The surface this minibinder covers is a run of helices and loops, rich in arginine and lysine, with hydrophobic patches between the charges. It belongs to a DUF934 domain-containing protein from Hyphomicrobiales.

Target sequence: MPILKKGAWTSDEWISVDDDTELPAKGDLLVSLTRYQENTEALTARAGKLGVRLEASEAPEAIADVVGSFDLITIDFPAFKDGRGYSYARLLRERFGYTGELRAVGNVLRDQLSLMWRCGFDAFHVNQSITPEVFAESIGELTLVYQPTGVTKDTIMNARLK

Starting binder: GMSLEEEVKEEAFEILEEIIKENPEKFDPYNILVVAEEVLEELFRERAKELGIDPSKYEFKKYELAGELFPELVEIAEEYRRQ

Folding the sequences together gives this model.
Amino acid sequence: MPILKKGAWTSDEWISVDDDTELPAKGDLLVSLTRYQENTEALTARAGKLGVRLEASEAPEAIADVVGSFDLITIDFPAFKDGRGYSYARLLRERFGYTGELRAVGNVLRDQLSLMWRCGFDAFHVNQSITPEVFAESIGELTLVYQPTGVTKDTIMNARLK
Amino acid sequence: GMSLEEEVKEEAFEILEEIIKENPEKFDPYNILVVAEEVLEELFRERAKELGIDPSKYEFKKYELAGELFPELVEIAEEYRRQ
């Protein structure tokens, strides 16, 4: 299944390794966070690239000191009302300095693409009806000027008074 | 009892609702996420000071908590824009 990566269709060469499966000798491996934590030395010693899957319940602080070990991080969007993946992407990019591929997987919908991109996702496992042209239109709508709102003690005090 | 995280999260939601309803047009989903993170951080620092906790030694999950509040806050912003 192709991946939409930086606005273009890209073949997915990553080998997704289930927790119960022996590690392949060759290839670029995508493993669960648990599998990585339990097999760090073996996975780090291999030739080939390493990727890690984060479930929505698995915050990226667990890999804060080792983000440079991964050429791919995937974050699962399980469905419906789960905003955690957006924050995880911001944390990885802005606080942990992750520069590799950051891929949204699971329930990835057209209406989420602009927000996901803005949060730091650059790859998407999407339905093929979401084309590069659709993606370009979605992120092109980010032409409005965003002014971050600084929250202070005064901001909170004012809200409490109301 | 409630944990520190749950107490901060609960008050953060109340404060965020007030902030959003004052100017719902300014709160697209990205702004909601950023402001939620900021409110959670400030409330945590306030509570840590009250409890004598060194915030540099406490793992406060502001990003996870912001993500948990996010869907409801987005609905609130949309609701108040319709009014």
């Amino acid at each position: 299944m192709p991946i939409l990566k930086k606005g273009a269709w890209t073949s997915d060469e990553w080998i997704s390794v289930d927790d119960d499966t022996e590690l392949p000798a060759k290839g670029d491996l995508l493993v669960s966070l648990t599998r990585y934590q339990e097999n760090t030395e073996a996975l780090t010693a291999r030739a080939g690239k390493l990727g890690v899957r984060l479930e929505a319940s698995e915050a990226p602080e667990a890999i804060a000191d080792v983000v440079g070990s991964f050429d791919l991080i995937t974050i699962d969007f399980p469905a419906f009302k789960d905003g955690r993946g957006y924050s995880y992407a911001r944390l990885l990019r802005e606080r942990f300095g992750y520069t590799g591929e950051l891929r949204a997987v699971g329930n990835v919908l057209r209406d989420q693409l602009s927000l996901m991109w803005r949060c730091g996702f650059d790859a998407f496992h999407v339905n093929q009806s979401i084309t590069p042209e659709v993606f370009a239109e979605s992120i092109g709508e980010l032409t409005l000027v965003y002014q971050p709102t600084g929250v202070t003690k005064d901001t909170i005090m004012n809200a409490r008074l109301k | 009892g409630m944990s520190l995280e749950e107490e901060v999260k609960e008050e953060a939601f109340e404060i965020l609702e007030e902030i959003i309803k004052e100017n719902p047009e300014k709160f697209d989903p990205y702004n909601i996420l950023v402001v939620a993170e900021e409110v959670l951080e400030e409330l945590f620092r306030e509570r840590a000071k009250e409890l004598g906790i060194d915030p540099s030694k406490y793992e406060f999950k502001k990003y996870e908590l912001a993500g948990e509040l996010f869907p409801e806050l987005v609905e609130i912003a949309e609701e108040y824009r319709r009014q």

The binder's first helix lies against target residues 155 to 162. Its second reaches from there to the target's Arg90 and Leu115, and its third follows target residues 81 to 95. All structures here are computed, and every verdict on binding is a prediction from a modeled interface, not a measurement. Each design is built on the current lead, initially the starting binder, and compared with it.

## Positions 30 and 67

How do tyrosine 30 to histidine and glycine 67 to serine rate as changes to the binder?

Result: Very harmful, most likely. The design has no reliable bound pose. In the lead, Tyr30 on helix 2 rests against the target's Leu115, Arg118 and Cys119, while Gly67 on helix 3 grazes the target's Gly83, Arg84 and Ser87. Histidine offers less hydrophobic surface, and serine may crowd a close approach.

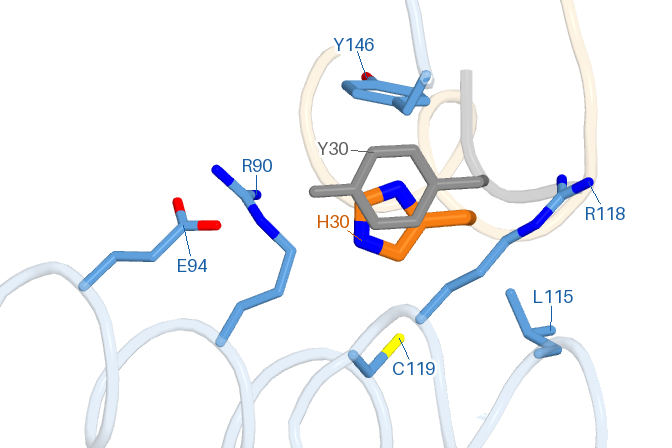
Tyrosine 30 to histidine, with the old side chain gray, the new one orange, and target residues including Leu115, Arg118 and Cys119 blue. Only one of the repeated predictions is pictured each time, with dashes for its possible hydrogen bonds; a bond that most other predictions lack is treated as absent in the text.

## Positions 47, 62 and 63

Is binding better after arginine 47 to tryptophan, lysine 62 to glutamate and tyrosine 63 to leucine?

Result: No, it is predicted to be worse. The charges look improved: position 47 no longer sets a positive charge beside target Arg160, and Glu62 forms a salt bridge with target Arg95. But Leu63 loses the tyrosine's hydrogen bond to that same Arg95 and its packing against target Ser87, which may outweigh those gains.

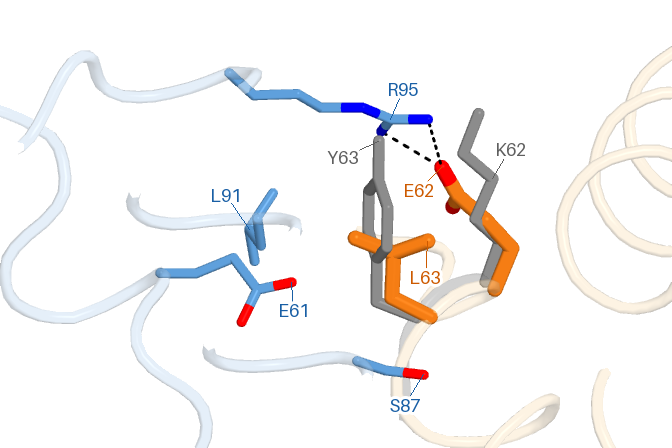
Tyrosine 63 to leucine and lysine 62 to glutamate, with target Glu61, Ser87, Leu91 and Arg95.

## Positions 37 and 67

Glutamate 37 to glutamine and glycine 67 to isoleucine: keep or toss?

Result: Toss; predicted binding worsens sharply. No convincing complex emerges. Neutral glutamine cannot reproduce the salt bridge from Glu37, on helix 2, to target Arg90, and a branched isoleucine may not fit where glycine sits.

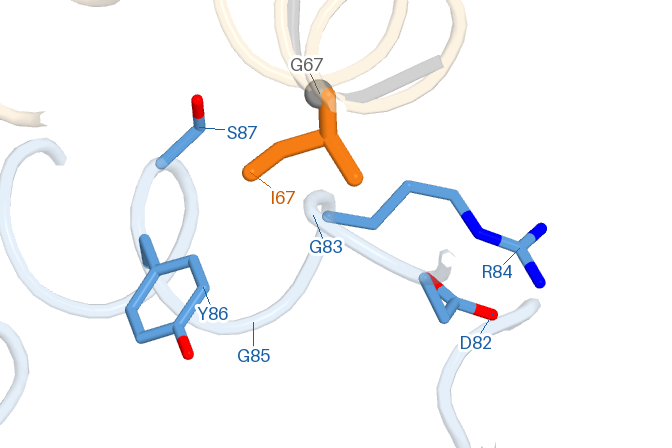
Glycine 67 to isoleucine, overlaid on the earlier design's pose, with target residues Asp82 through Ser87.

## Positions 31 and 70

Do asparagine 31 to glutamine and phenylalanine 70 to leucine represent an improvement?

Result: Yes, a large predicted improvement, and this becomes the current lead. Position 31, on helix 2, only brushes the target before and after. On helix 3, Leu70 stays against target Gly83 and Tyr86 but gives up Leu115. Elsewhere, binder Glu37, Tyr63 and Glu64 gain packing against target Arg90, Arg95 and Tyr88, respectively. The smaller leucine may let the helices settle closer, though either mutation could be responsible.

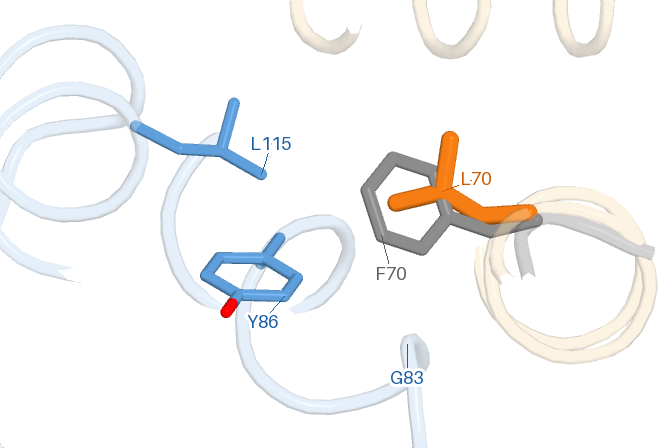
Phenylalanine 70 to leucine, with target Gly83, Tyr86 and Leu115.

## Positions 33, 38 and 67

What do leucine 33 to glutamate, glutamate 38 to arginine and glycine 67 to alanine do to affinity?

Result: They greatly reduce predicted affinity. The binder's placement becomes uncertain. In the lead, Leu33 lies against target Tyr86 and Arg90, Glu38 hydrogen-bonds to target Thr149, and Gly67's backbone hydrogen-bonds to target Gly83 and Ser87. Burying a charge at 33, reversing one at 38 or adding even a methyl at 67 could each be costly.

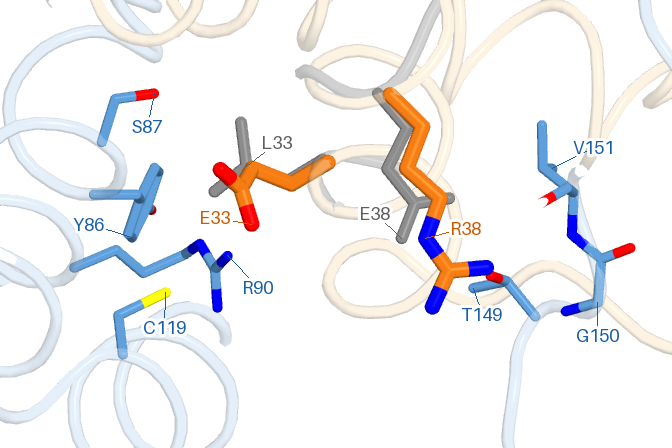
Glutamate 38 to arginine and leucine 33 to glutamate, overlaid on the earlier design's pose, with target Tyr86, Arg90 and Thr149.

## Positions 35 and 59

How should we rate valine 35 to tyrosine with glutamate 59 to histidine?

Result: Harmful, most likely. On helix 2, Val35 touches target Thr149 and Val151, whereas tyrosine keeps only Val151. In a binder loop, His59 rests against target Glu61, removing a pairing of like charges. Binder Gly67 also loses its hydrogen bond to target Gly83, so the bulky ring may subtly disturb the fit.

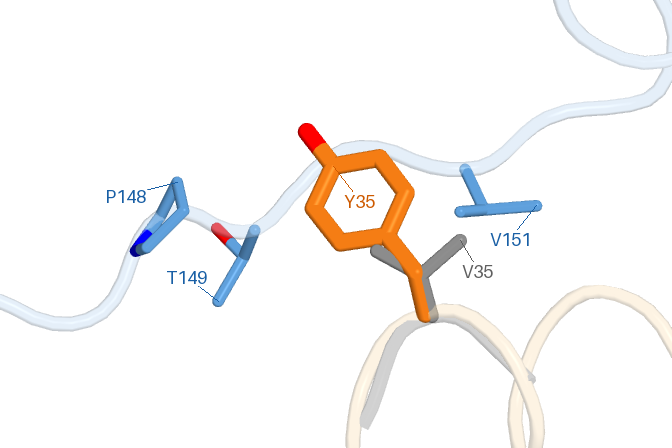
Valine 35 to tyrosine, with target Pro148, Thr149 and Val151.

## Positions 15 and 37

Is binding better after isoleucine 15 to tyrosine and glutamate 37 to tryptophan, or not?

Result: It is predicted to be far worse. The binder shifts. On helix 1, position 15 leaves target Ile156, Ala159 and Arg160 for Leu161, and binder Glu11, Glu18 and Ile19 lose contacts too. Trp37 reaches target Ser87, Leu91 and Arg95 but forfeits the salt bridge to Arg90. The added bulk may pry helix 1 from its seat.

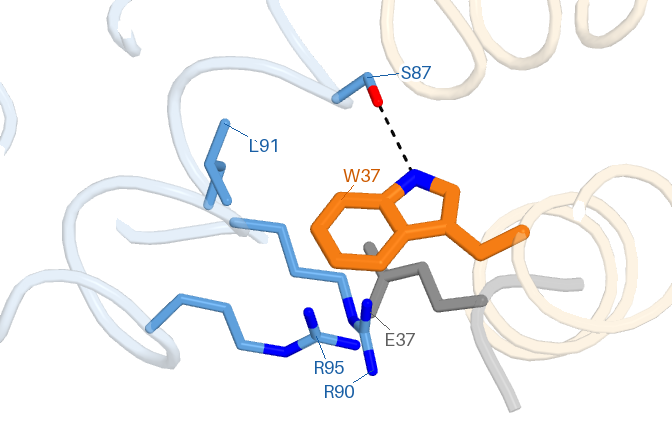
Glutamate 37 to tryptophan, with target Ser87, Arg90, Leu91 and Arg95.

## Positions 34 and 71

Valine 34 to isoleucine and proline 71 to aspartate: keep or toss?

Result: Toss; modeled binding worsens. On helix 2, position 34 trades target Thr149 for Arg90. On helix 3, Pro71 lies along target Lys81, Asp82 and Gly83. Aspartate hydrogen-bonds to that loop's backbone but retains packing only with Lys81, suggesting that nonpolar coverage matters more here.

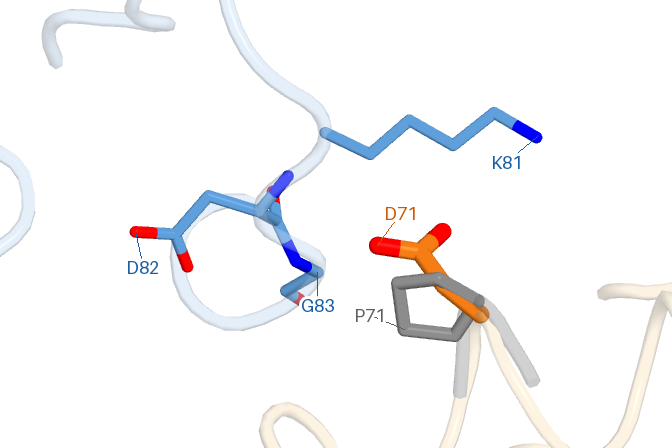
Proline 71 to aspartate, with target Lys81, Asp82 and Gly83.

## Positions 38 and 42

Is the design with glutamate 38 to glutamine and glutamate 42 to lysine an improvement?

Result: No; predicted binding is about the same, so the lead stays. These helix 2 residues give up a hydrogen bond to target Thr149 and a salt bridge to target Lys153, respectively. Both replacements hydrogen-bond to the backbone of target Val151, which may compensate.

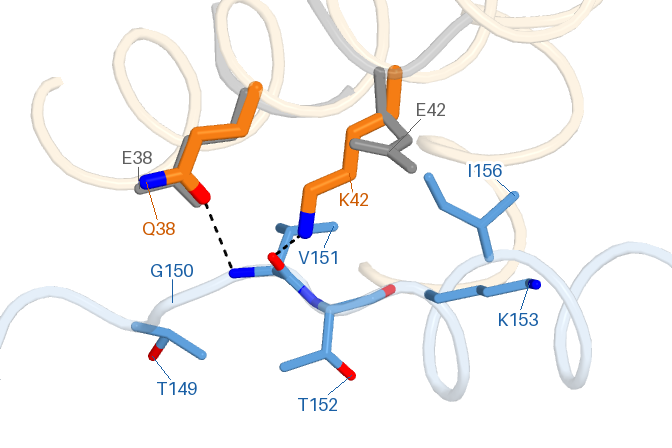
Glutamate 42 to lysine and glutamate 38 to glutamine, with target Thr149, Val151, Lys153 and Ile156.

## Positions 30, 38 and 68

What happens to affinity with tyrosine 30 to aspartate, glutamate 38 to methionine and glutamate 68 to tyrosine?

Result: It is predicted to fall steeply. Asp30 still touches target Arg118 but loses the tyrosine's hold on target Arg90, Leu115 and Cys119. Met38 swaps its hydrogen bond for packing against target Val151, and Tyr68, on helix 3, adds a hydrogen bond to target Arg84. The missing ring at 30 is a plausible cause, since a short carboxylate covers hydrophobic surface poorly.

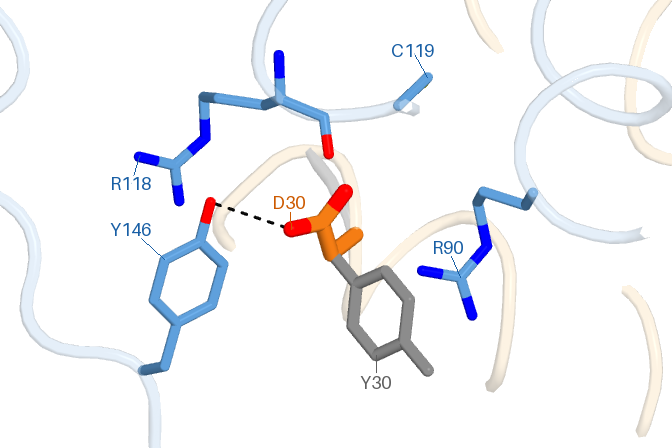
Tyrosine 30 to aspartate, with the old binder overlaid on the new pose, near target Arg90, Arg118, Cys119 and Tyr146.

## Positions 29 and 30

How do proline 29 to tryptophan and tyrosine 30 to isoleucine rate?

Result: Most likely very harmful. There is no dependable pose to inspect. In the lead, both helix 2 residues lean on target Leu115. Tryptophan may be too large for proline's place, while isoleucine lacks tyrosine's flat ring and hydrogen-bonding hydroxyl.

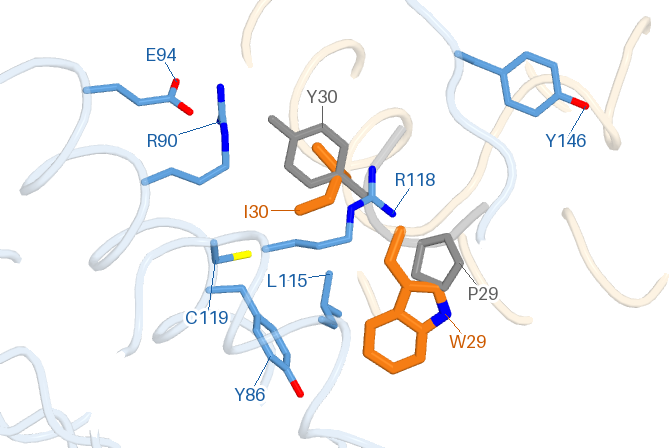
Tyrosine 30 to isoleucine and proline 29 to tryptophan, with target Arg90, Leu115, Arg118 and Cys119.

## Positions 18 and 33

Is binding better after glutamate 18 to arginine and leucine 33 to alanine?

Result: No, it is expected to be much worse. The binder cannot be placed with confidence. Glu18, on helix 1, touches target Ala159 in the lead, so arginine there might be repelled by the target's nearby Arg160 and Lys162. Alanine at 33 would remove much of the side chain that meets target Tyr86 and Arg90.

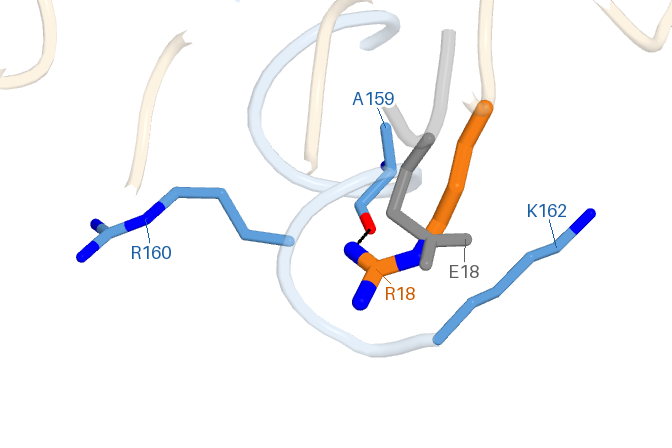
Glutamate 18 to arginine, with target Ala159, Arg160 and Lys162.

## Positions 43 and 75

Leucine 43 to tyrosine and glutamate 75 to aspartate: keep or toss?

Result: Toss; computed binding weakens. Leu43, on helix 2, skims target Ile156 and Arg160, and tyrosine finds no lasting contact. On helix 3, Asp75 preserves the salt bridge to target Lys81. Some distant contacts disappear, including binder Glu22's bridge to target Lys162, but the local changes do not explain why.

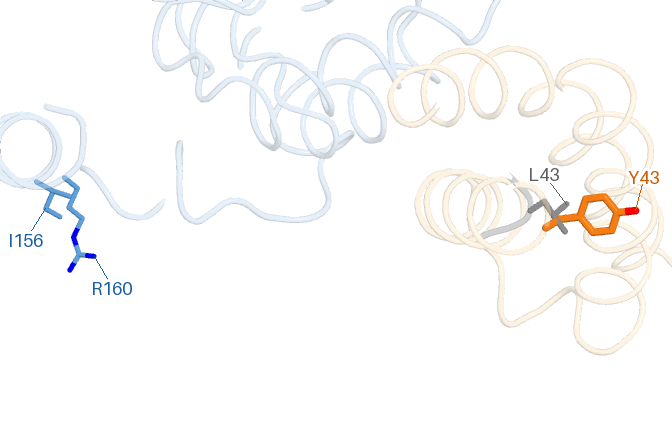
Leucine 43 to tyrosine, with target Ile156 and Arg160.

## Positions 15 and 71

Do isoleucine 15 to valine and proline 71 to phenylalanine improve binding?

Result: Yes, a predicted improvement, and this design becomes the current lead. Val15 keeps target Ile156 and Arg160 but releases Ala159, which binder Ile19 picks up. Phe71 keeps target Lys81 and Gly83 and trades Asp82 for Tyr86, plausibly a good aromatic partner. Binder Gly67's hydrogen bond to target Gly83 is lost here too, so that bond appears dispensable.

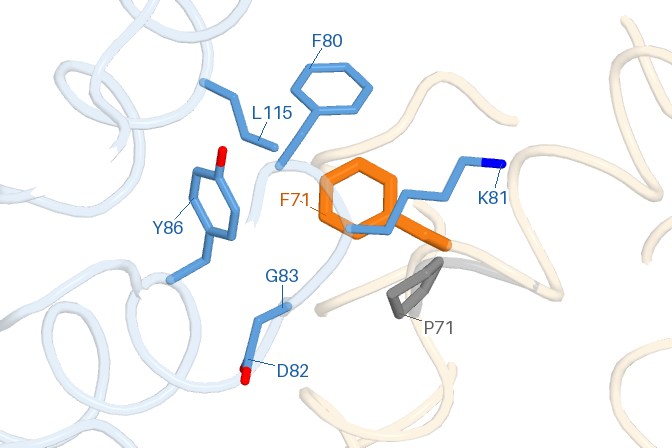
Proline 71 to phenylalanine, with target Phe80, Lys81, Gly83 and Tyr86.

## Positions 34 and 71 revisited

What do valine 34 to alanine and phenylalanine 71 to valine do to affinity?

Result: They lower predicted affinity greatly. Position 34 makes only glancing contact with target Arg90 either way. Val71 holds target Lys81 but no longer reaches Gly83 or Tyr86, and binder Tyr30 and Tyr63 each lose some packing. Position 71 seems to need reach as well as hydrophobicity, although the alanine may contribute.

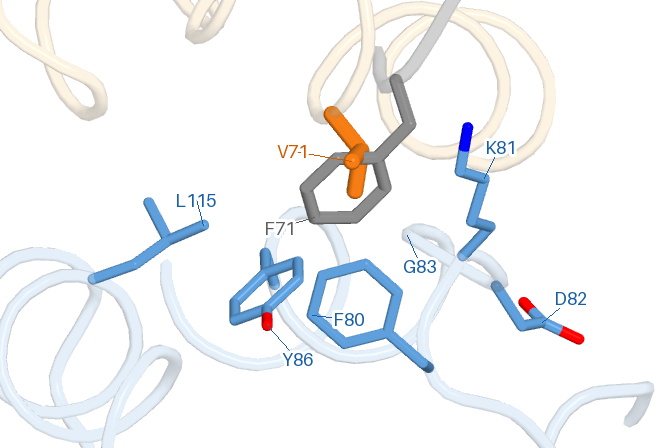
Phenylalanine 71 to valine, with target Phe80, Lys81, Gly83 and Tyr86.

## Positions 17, 25 and 62

How should we rate glutamate 17 to lysine, glutamate 25 to glutamine and lysine 62 to glutamine?

Result: Beneficial, most likely, and all three join the current lead. Positions 17, on helix 1, and 25, in a loop, have no consistent target contact before or after. On helix 3, Gln62 removes a positive charge beside target Arg95, which gains a salt bridge with binder Glu41. Relief of repulsion is a reasonable explanation, though the other mutations may act indirectly.

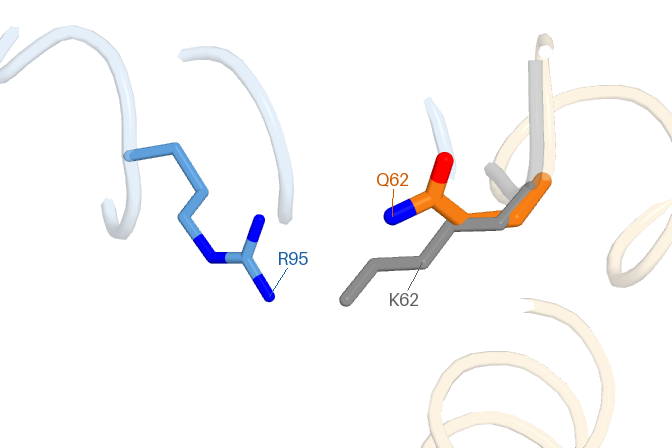
Lysine 62 to glutamine, with target Arg95.

## Positions 61 and 70

Is binding better after lysine 61 to arginine and leucine 70 to tyrosine?

Result: No, it is predicted to be far worse. No trustworthy pose is found. In the lead, loop residue Lys61 touches target Ala59, and Leu70 sits against target Tyr86. Arginine preserves the charge, so suspicion falls more on tyrosine's bulk, consistent with the earlier gain when leucine replaces phenylalanine.

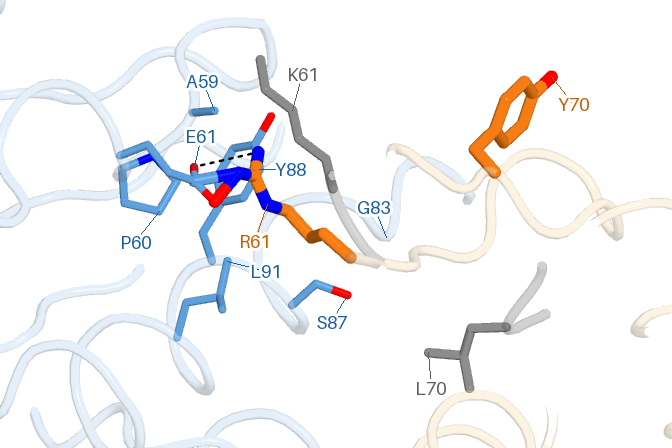
Lysine 61 to arginine and leucine 70 to tyrosine, with target Ala59, Glu61, Gly83 and Ser87.

## What this target wants

The best design overall: GMSLEEEVKEEAFEVLKEIIKENPQKFDPYQILVVAEEVLEELFRERAKELGIDPSKYEFKQYELAGELLFELVEIAEEYRRQ

It carries isoleucine 15 to valine, glutamate 17 to lysine, glutamate 25 to glutamine, asparagine 31 to glutamine, lysine 62 to glutamine, phenylalanine 70 to leucine and proline 71 to phenylalanine. Its interface is modeled with confidence, and it is predicted to bind far better than the starting binder.

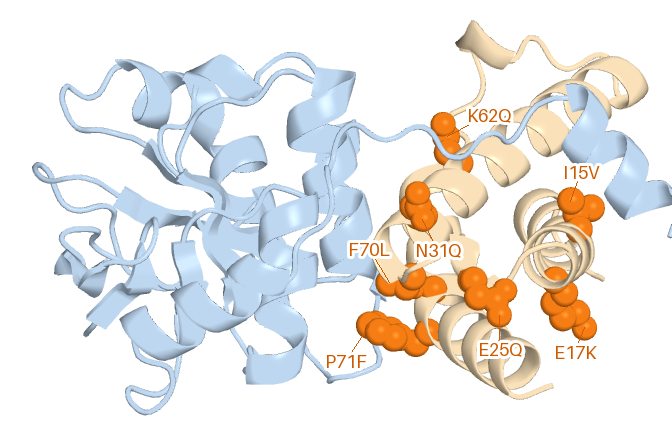
The whole final complex, with the target pale blue, the binder pale orange and side chains that differ from the start as orange spheres.

Every design combines mutations, so preferences at single positions are inferences. The predictions favor aromatic rings at three binder positions: Tyr30 against target Arg90, Leu115, Arg118 and Cys119; Tyr63 against target Ser87, Leu91 and Arg95; and Phe71 reaching from target Lys81 to Tyr86. Alongside them, they favor leucines at binder positions 33 and 70, both meeting target Tyr86, and glycine at 67, where helix 3 passes close to the target. Modest aliphatic side chains at binder positions 15, 19 and 35 suit the surface around target Val151 and Ile156.

The target's positive charges are met by acids: binder Glu11 and Glu46 pair with target Arg160, Glu22 with target Lys162, Glu37 with target Arg90, Glu41 with target Arg95 and Glu75 with target Lys81. Binder positions 38 and 42 appear to tolerate some polar substitutions. The predictions argue against a positive charge at binder position 62, large rings at 15, 35 or 70, any side chain at 67, a shortened or charged residue at 33, and giving up the rings at 30, 63 and 71.